# Substitutions in a minibinder against TssE

The target is the type VI secretion system baseplate subunit TssE from Neisseriaceae.

Target sequence: MDAALYEKLTGFYSDGLPLDGLPDGFQLVRSVLDNIQRILNSRSGSLKHLPDYGIPDLSMVYKNLPSSAHDLRYFMRKTLLKYEPRLRNLDIRLTESKDNIMVLCYQLECEIENAGAVVIDTYFMPEGTVSVKRSRA

Starting binder sequence: PSDVDEYILEIIEELEEFIEENKHDPKKILGNKKYFSQLGVKEDFESVGQVKLFIKKIKEYLKSQ

Every structure and outcome here reflects a prediction model's view of the interface, and none is a lab measurement.

## Mutant 1: I11L and Q38L

Put simply, I11L with Q38L is predicted to make this binder stick less tightly. In the parent sequence, Ile11 on helix 1 rests against target Arg134, and Gln38 on helix 3 hydrogen bonds to the same arginine. A leucine side chain cannot make that bond, which may contribute, but the mutant has no reliable modelled position to check.

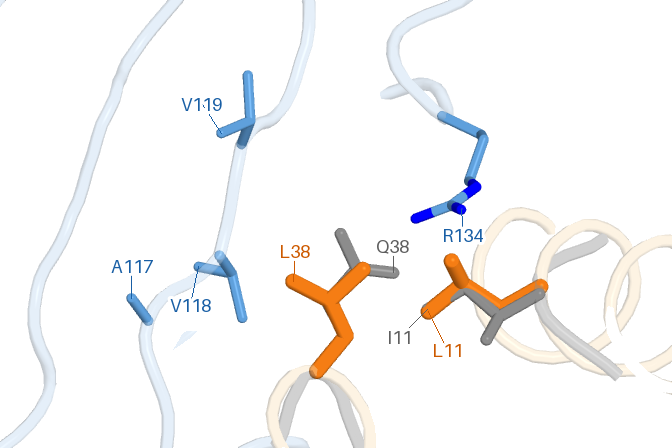
Q38L and I11L overlaid on the parent pose, with old side chains gray, new ones orange, and target Ala117, Val118, Val119 and Arg134 blue. These views use one predicted model apiece and draw its polar contacts as dashes; a bond that most other predictions lack is treated as absent in the text.

## Mutant 2: I8V and I11L

Swapping in I8V and I11L is expected to leave a weaker binder. Both sit on helix 1, where Ile8 meets target Phe26 and Arg30, and Ile11 meets target Arg134. Valine removes a carbon and leucine moves a branch, so shape may matter even when hydrophobicity is kept. The new contacts are too uncertain to say which substitution is responsible.

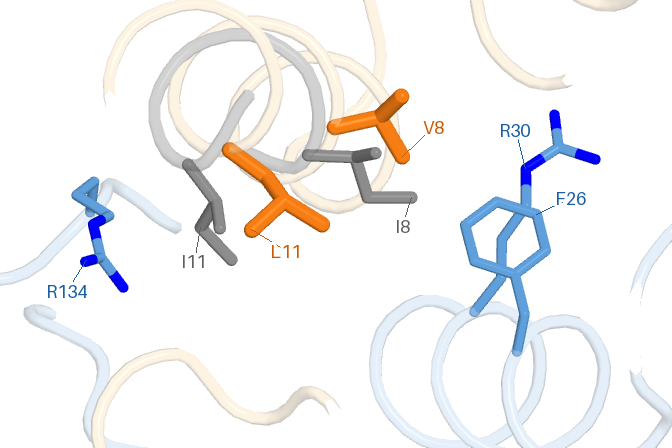
I8V and I11L overlaid on the parent pose beside target Phe26, Arg30 and Arg134.

## Mutant 3: Y7F, E14L and E43M

With Y7F, E14L and E43M, binding drops sharply, per the model. On the parent's helix 1, Tyr7 lies against target Leu33, Ile120 and Arg134, and Glu14 forms a salt bridge with that arginine. Binder Glu43, in a loop, has no steady partner. Removing the bridging charge is a plausible cost, though the mutant cannot be placed with confidence.

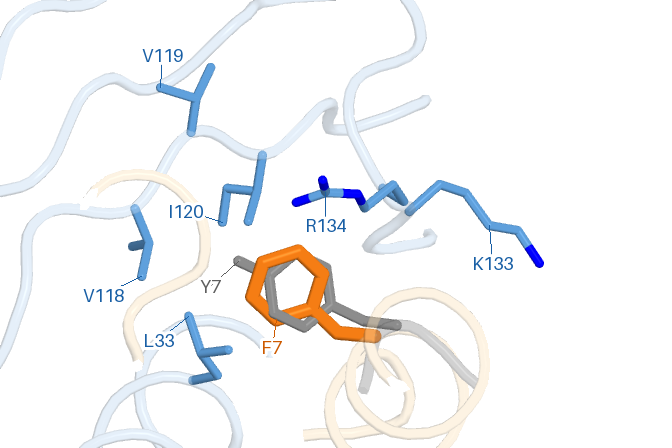
Y7F overlaid on the parent pose among target Leu33, Val118, Ile120 and Arg134.

## Mutant 4: I11V and L53H

I11V and L53H within the binding region favor predicted binding, and this mutant becomes the parent sequence. Binder Val11 keeps the contact that isoleucine has with target Arg134. On helix 4, Leu53 leans on target Leu17, whereas His53 only grazes target Leu19.

The binder's loop now joins in: Glu43 and Phe45 settle against target Leu17, and Glu46 hydrogen bonds to target Ser14. The gain may come from this rearrangement, but neither substitution is tested alone.

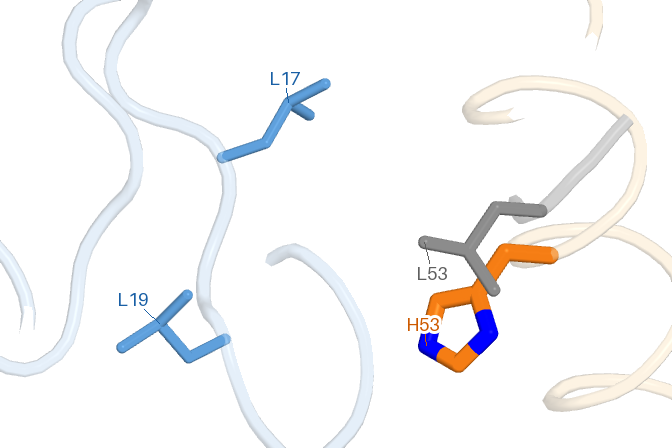
L53H beside target Leu17 and Leu19.

## Mutant 5: D5E and K57R

Per the model, D5E with K57R probably lowers affinity a great deal. In the parent, Asp5 on helix 1 pairs with target Arg30, and Lys57 on helix 4 pairs with target Asp20. Both substitutions preserve charge, so the reach and geometry of these salt bridges may matter. No dependable complex emerges to confirm that.

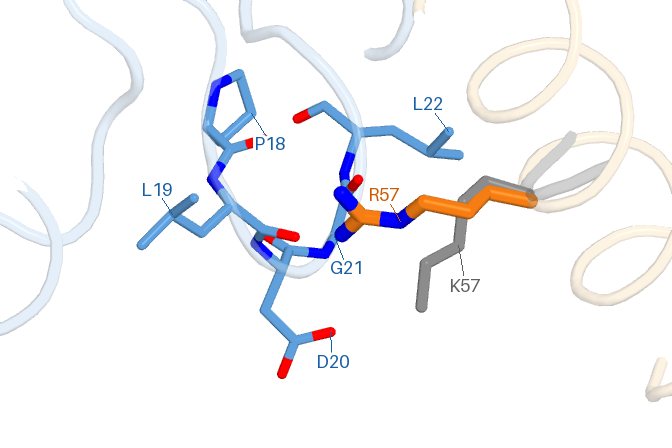
K57R overlaid on the parent pose near target Leu19, Asp20 and Leu22.

## Mutant 6: E14R and S37E

In short, E14R and S37E make the modelled binder hold on far less tightly. Binder Glu14 bridges to target Arg134, so arginine there would face a like charge. Ser37 on helix 3 skims target Ala117 and Val118, a nonpolar patch likely to suit glutamate poorly. Both explanations are inferred from the parent, since the mutant's placement is uncertain.

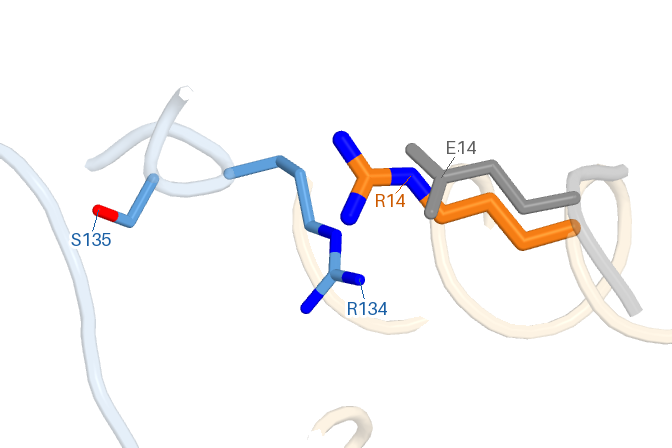
E14R overlaid on the parent pose next to target Arg134 and Ser135.

## Mutant 7: L39F and V41S

Bringing in L39F and V41S is predicted to leave a much weaker binder. Leu39 on helix 3 and Val41 in the loop have only glancing contacts in the parent. Phe39 gains a backbone-to-backbone hydrogen bond with target Phe26, and Ser41 sits against target Pro23. However, binder Asp3 loses both its packing and its hydrogen bond with target Val132, suggesting that the local gains come at the expense of helix 1.

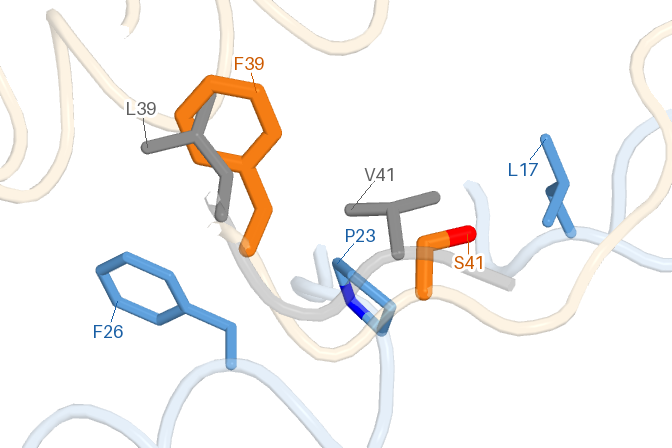
L39F and V41S with target Leu17, Pro23 and Phe26.

## Mutant 8: G40D and Y61L

With G40D and Y61L, computed binding falls steeply. Tyr61 on helix 4 covers target Leu22, Phe26 and Arg30 and hydrogen bonds to Gln27 and Arg30. Leucine offers neither its ring nor its hydroxyl. In the binder's loop, aspartate adds bulk and charge where Gly40 brushes target Phe26 and Val29. Either could hurt, and the model settles on no clear arrangement.

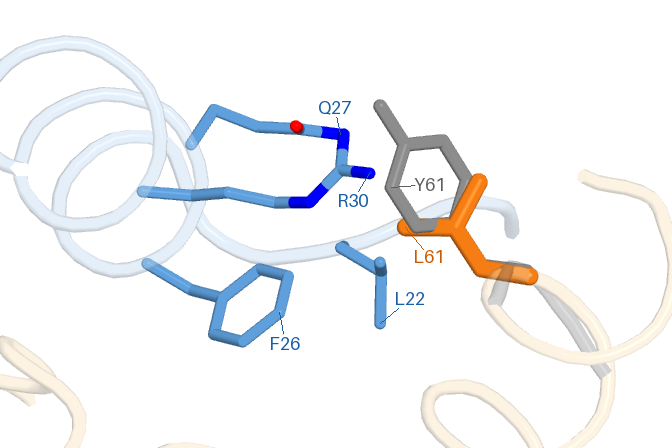
Y61L overlaid on the parent pose against target Leu22, Phe26, Gln27 and Arg30.

## Mutant 9: Y7T, I8V and G40D

Together, Y7T, I8V and G40D disfavor binding in the model. Binder Tyr7 contacts target Leu33, Val118, Ile120 and Arg134, while Thr7 meets only Arg136. Binder Val8 keeps target Phe26 but loses Arg30, and binder Asp3 loses its hydrogen bonds to target Gln37 and Val132.

The new Asp40 gains a salt bridge with target Arg134 and a backbone hydrogen bond with target Phe26. These apparently do not make up for the loosened helix 1.

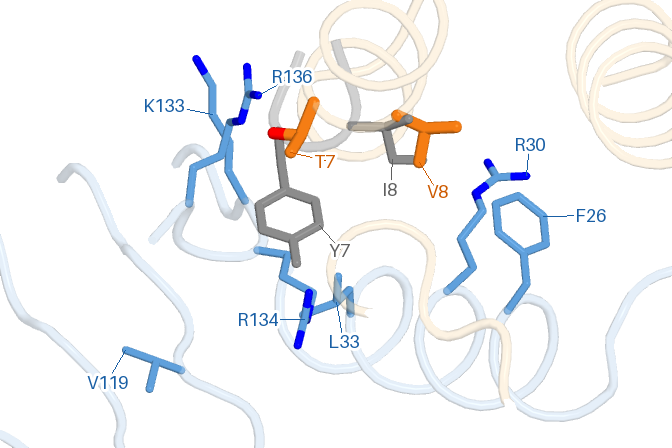
Y7T and I8V with target Phe26, Arg30, Leu33, Arg134 and Arg136.

## Mutant 10: V4E, Y7I and I8V

According to the model, V4E, Y7I and I8V probably cut affinity severely. Binder Val4 nestles against target Arg30, Leu33 and Asp34, so glutamate would put a charge beside a leucine and another acid. The other substitutions shrink two neighboring side chains on helix 1. The helix's hydrophobic face is likely disrupted, although there is no trustworthy pose to inspect.

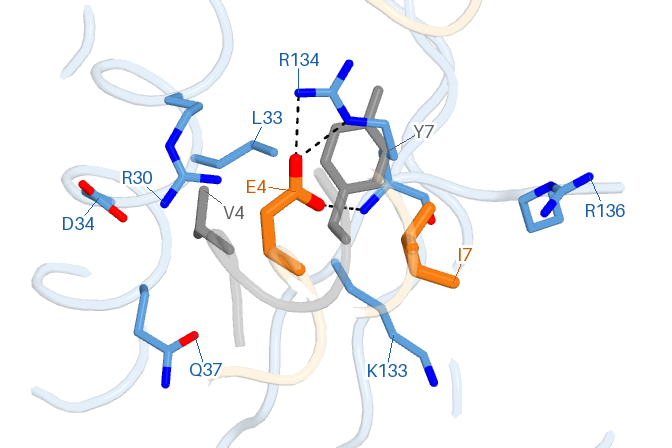
V4E and Y7I with target Arg30, Leu33, Asp34 and Arg134.

## Mutant 11: Y7F, K42M and E46H

Simply put, Y7F, K42M and E46H are expected to loosen the binder's grip. Phe7 retains all of tyrosine's partners, which points tentatively to the binder's loop. There, Met42 keeps target Ala115 but loses Asn114, and His46 hydrogen bonds to target Asp15 in place of Ser14. Binder Gln50 also loses its bond to Asp15. Removing the like-charge pairing of binder Glu46 and target Asp15 is not enough to make this combination pay.

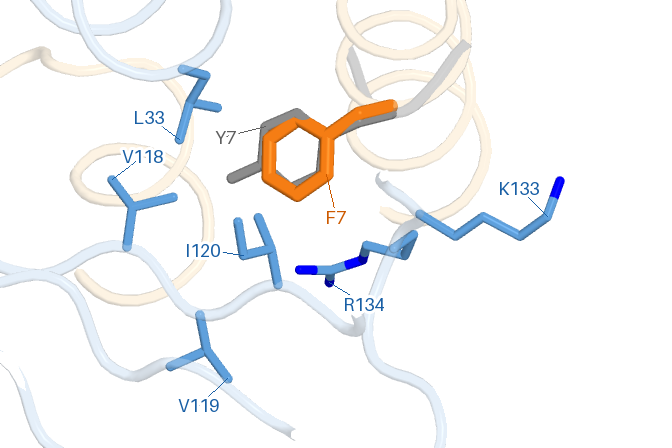
Y7F surrounded by target Leu33, Val118, Ile120 and Arg134.

## Mutant 12: Y7T, I8V and Q50R

Swapping in Y7T, I8V and Q50R leaves a far weaker predicted binder. The helix 1 substitutions repeat those of mutant 9, again trimming side chains that reach target Leu33 and Phe26. On helix 4, Gln50 hydrogen bonds to target Asp15. Arginine could in principle pair with that acid, but the mutant's docking is too doubtful to show it.

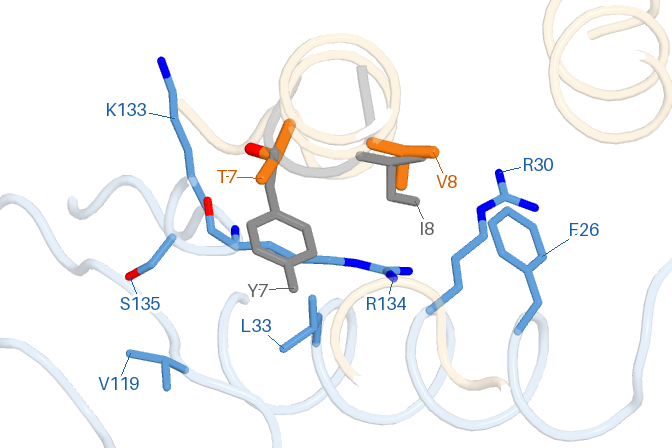
Y7T and I8V near target Phe26, Arg30, Leu33 and Arg134.

## Mutant 13: Y7F, I58V and Y61F

With Y7F, I58V and Y61F, binding rises, per the model, and all three pass into the parent sequence. Binder Phe7 keeps target Leu33, Val118, Ile120 and Arg134. On helix 4, Val58 still reaches target Phe26, and Phe61 gives up tyrosine's hydrogen bonds while lying against target Leu22, Phe26, Gln27 and Arg30.

Elsewhere, binder Gln38 gains contact with target Val118, and binder Gln50 loses its bond to target Asp15. The rings seem to matter more than the hydroxyls, but the contacts do not clearly explain the gain or single out one substitution.

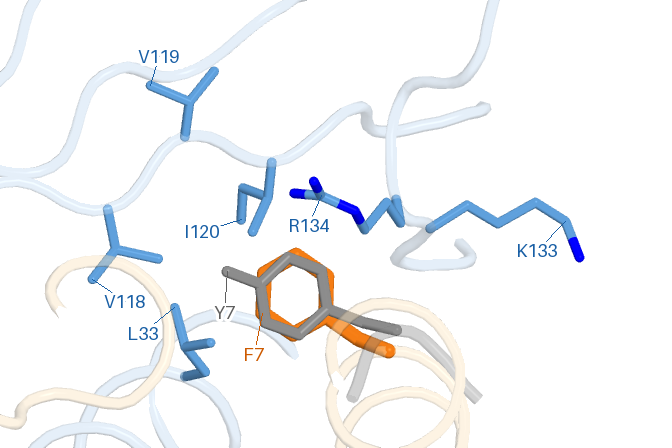
Y7F facing target Leu33, Val118, Ile120 and Arg134.

## Mutant 14: L39N and V41W

L39N and V41W strongly disfavor modelled binding. Binder Leu39 only brushes target Gly25 and Phe26, and binder Val41 just reaches target Pro23. A polar asparagine or a bulky tryptophan could disturb how helix 3 and the loop sit. With the mutant's position unresolved, these light contacts leave the size of the loss unexplained.

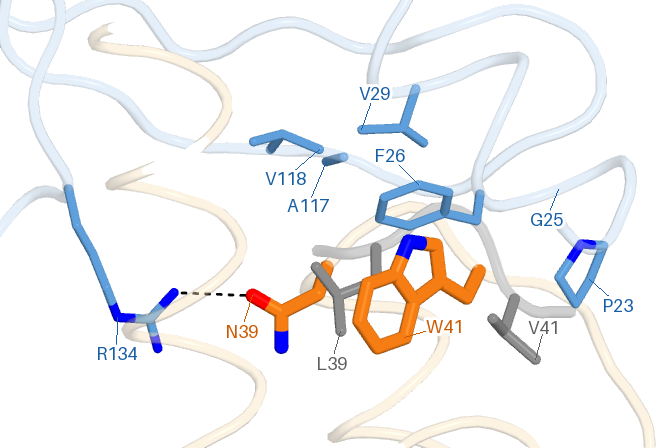
V41W and L39N near target Pro23, Gly25, Phe26 and Val29.

## Mutant 15: F7I, H53L and V58I

Per the model, F7I, H53L and V58I probably lower affinity greatly. Binder Ile7 leaves target Leu33, Val118 and Ile120 for Val132 and Lys133, keeping only Arg134. In this parent, His53 touches target Tyr13 and hydrogen bonds to the backbone of target Leu19, whereas Leu53 has no lasting contact. Binder Ile58 adds target Leu22, seemingly too little to offset those losses.

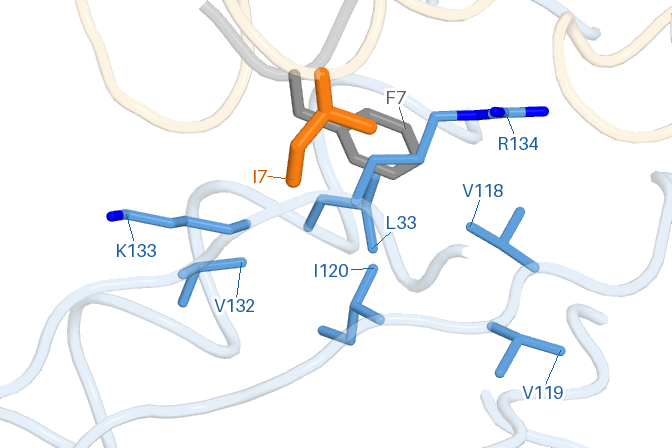
F7I with target Leu33, Ile120, Val132, Lys133 and Arg134.

## Mutant 16: E14D, E43R and Q50G

In plain terms, E14D, E43R and Q50G are predicted to make the binder stick much less tightly. Binder Asp14 keeps the salt bridges to target Arg134 and Arg136 but loses glutamate's packing against Arg134. Binder position 43 shifts from target Leu17 to Asp15, Gly50 gives up target Tyr13, and binder Glu46 loses its bond to target Ser14. Lost packing may be the cost, and glycine could also destabilize helix 4.

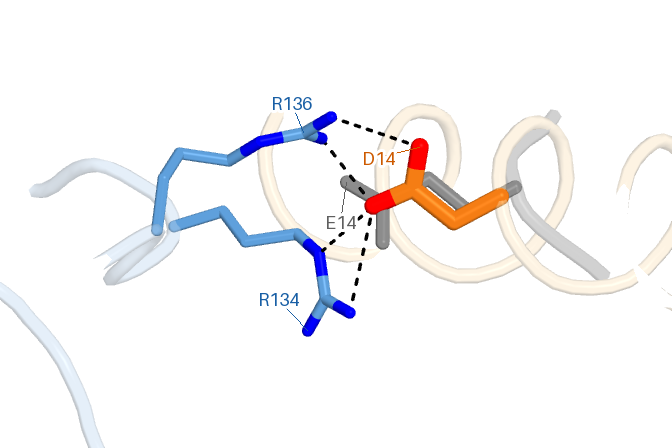
E14D beside target Arg134 and Arg136.

## Mutant 17: E14L, E43P and F61V

Introducing E14L, E43P and F61V is expected to leave a much poorer binder. Binder Leu14 touches target Arg134 without a salt bridge, although binder Glu10 picks one up. Val61 retains only target Leu22 from the ring's broad footprint. In the loop, Pro43 and Phe45 both come away from target Leu17. Several regions lose contacts at once, so the blame cannot be assigned.

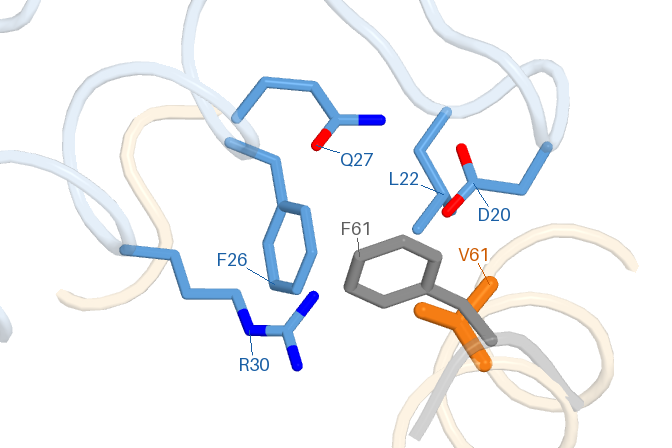
F61V with target Leu22, Phe26, Gln27 and Arg30.

## Mutant 18: Q38Y, E46D and F54M

With Q38Y, E46D and F54M, predicted binding drops. Binder Tyr38 keeps glutamine's hydrogen bond to the backbone of target Val119 and adds one to target Arg134. The shorter Asp46 loses target Ser14, and Met54 on helix 4 keeps target Pro23 but loses Leu22. Binder Asp3 also parts from target Ser131 and Val132. As in mutant 7, local gains appear to be outweighed elsewhere.

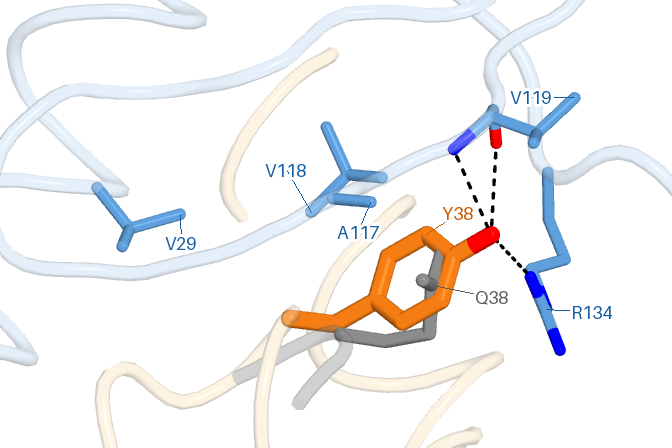
Q38Y among target Val29, Val118, Val119 and Arg134.

## The resulting design

The best design is mutant 13, which carries Y7F, I11V, L53H, I58V and Y61F. It has a confidently modelled interface and is predicted to bind far better than the starting binder.

Final sequence: PSDVDEFILEVIEELEEFIEENKHDPKKILGNKKYFSQLGVKEDFESVGQVKHFIKKVKEFLKSQ

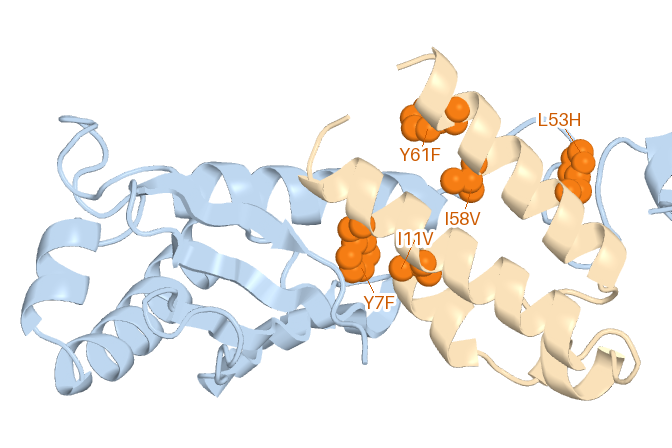
The whole final complex, with the target pale blue, the binder pale orange and side chains that differ from the start as orange spheres.

## What this target wants from a binder

Every mutant combines substitutions, so preferences at single positions are inferences. The predictions favor aromatic rings at binder positions 7 and 61, the first against target Leu33, Val118, Ile120 and Arg134, the second across target Leu22, Phe26, Gln27 and Arg30. Phenylalanine serves at both, supported by the binder's nonpolar Val4, Ile8, Val11, Phe54 and Val58.

Around that core, the favored binder has Asp3 for target Gln37 and Val132, Asp5 for target Arg30, Glu14 for target Arg134 and Arg136, and Gln38 for the backbone of target Val119. Its Glu43, Phe45, Glu46, Gln50 and His53 engage the target loop from Tyr13 to Leu19 through packing and hydrogen bonds.

The predictions disfavor combinations that replace the ring at binder position 7 or 61 with a smaller side chain, trim Ile8, change Glu14, put a charge at position 4 or remodel positions 39 to 41. Even charge-preserving substitutions deserve caution, as does any new contact that comes with a loss at binder Asp3.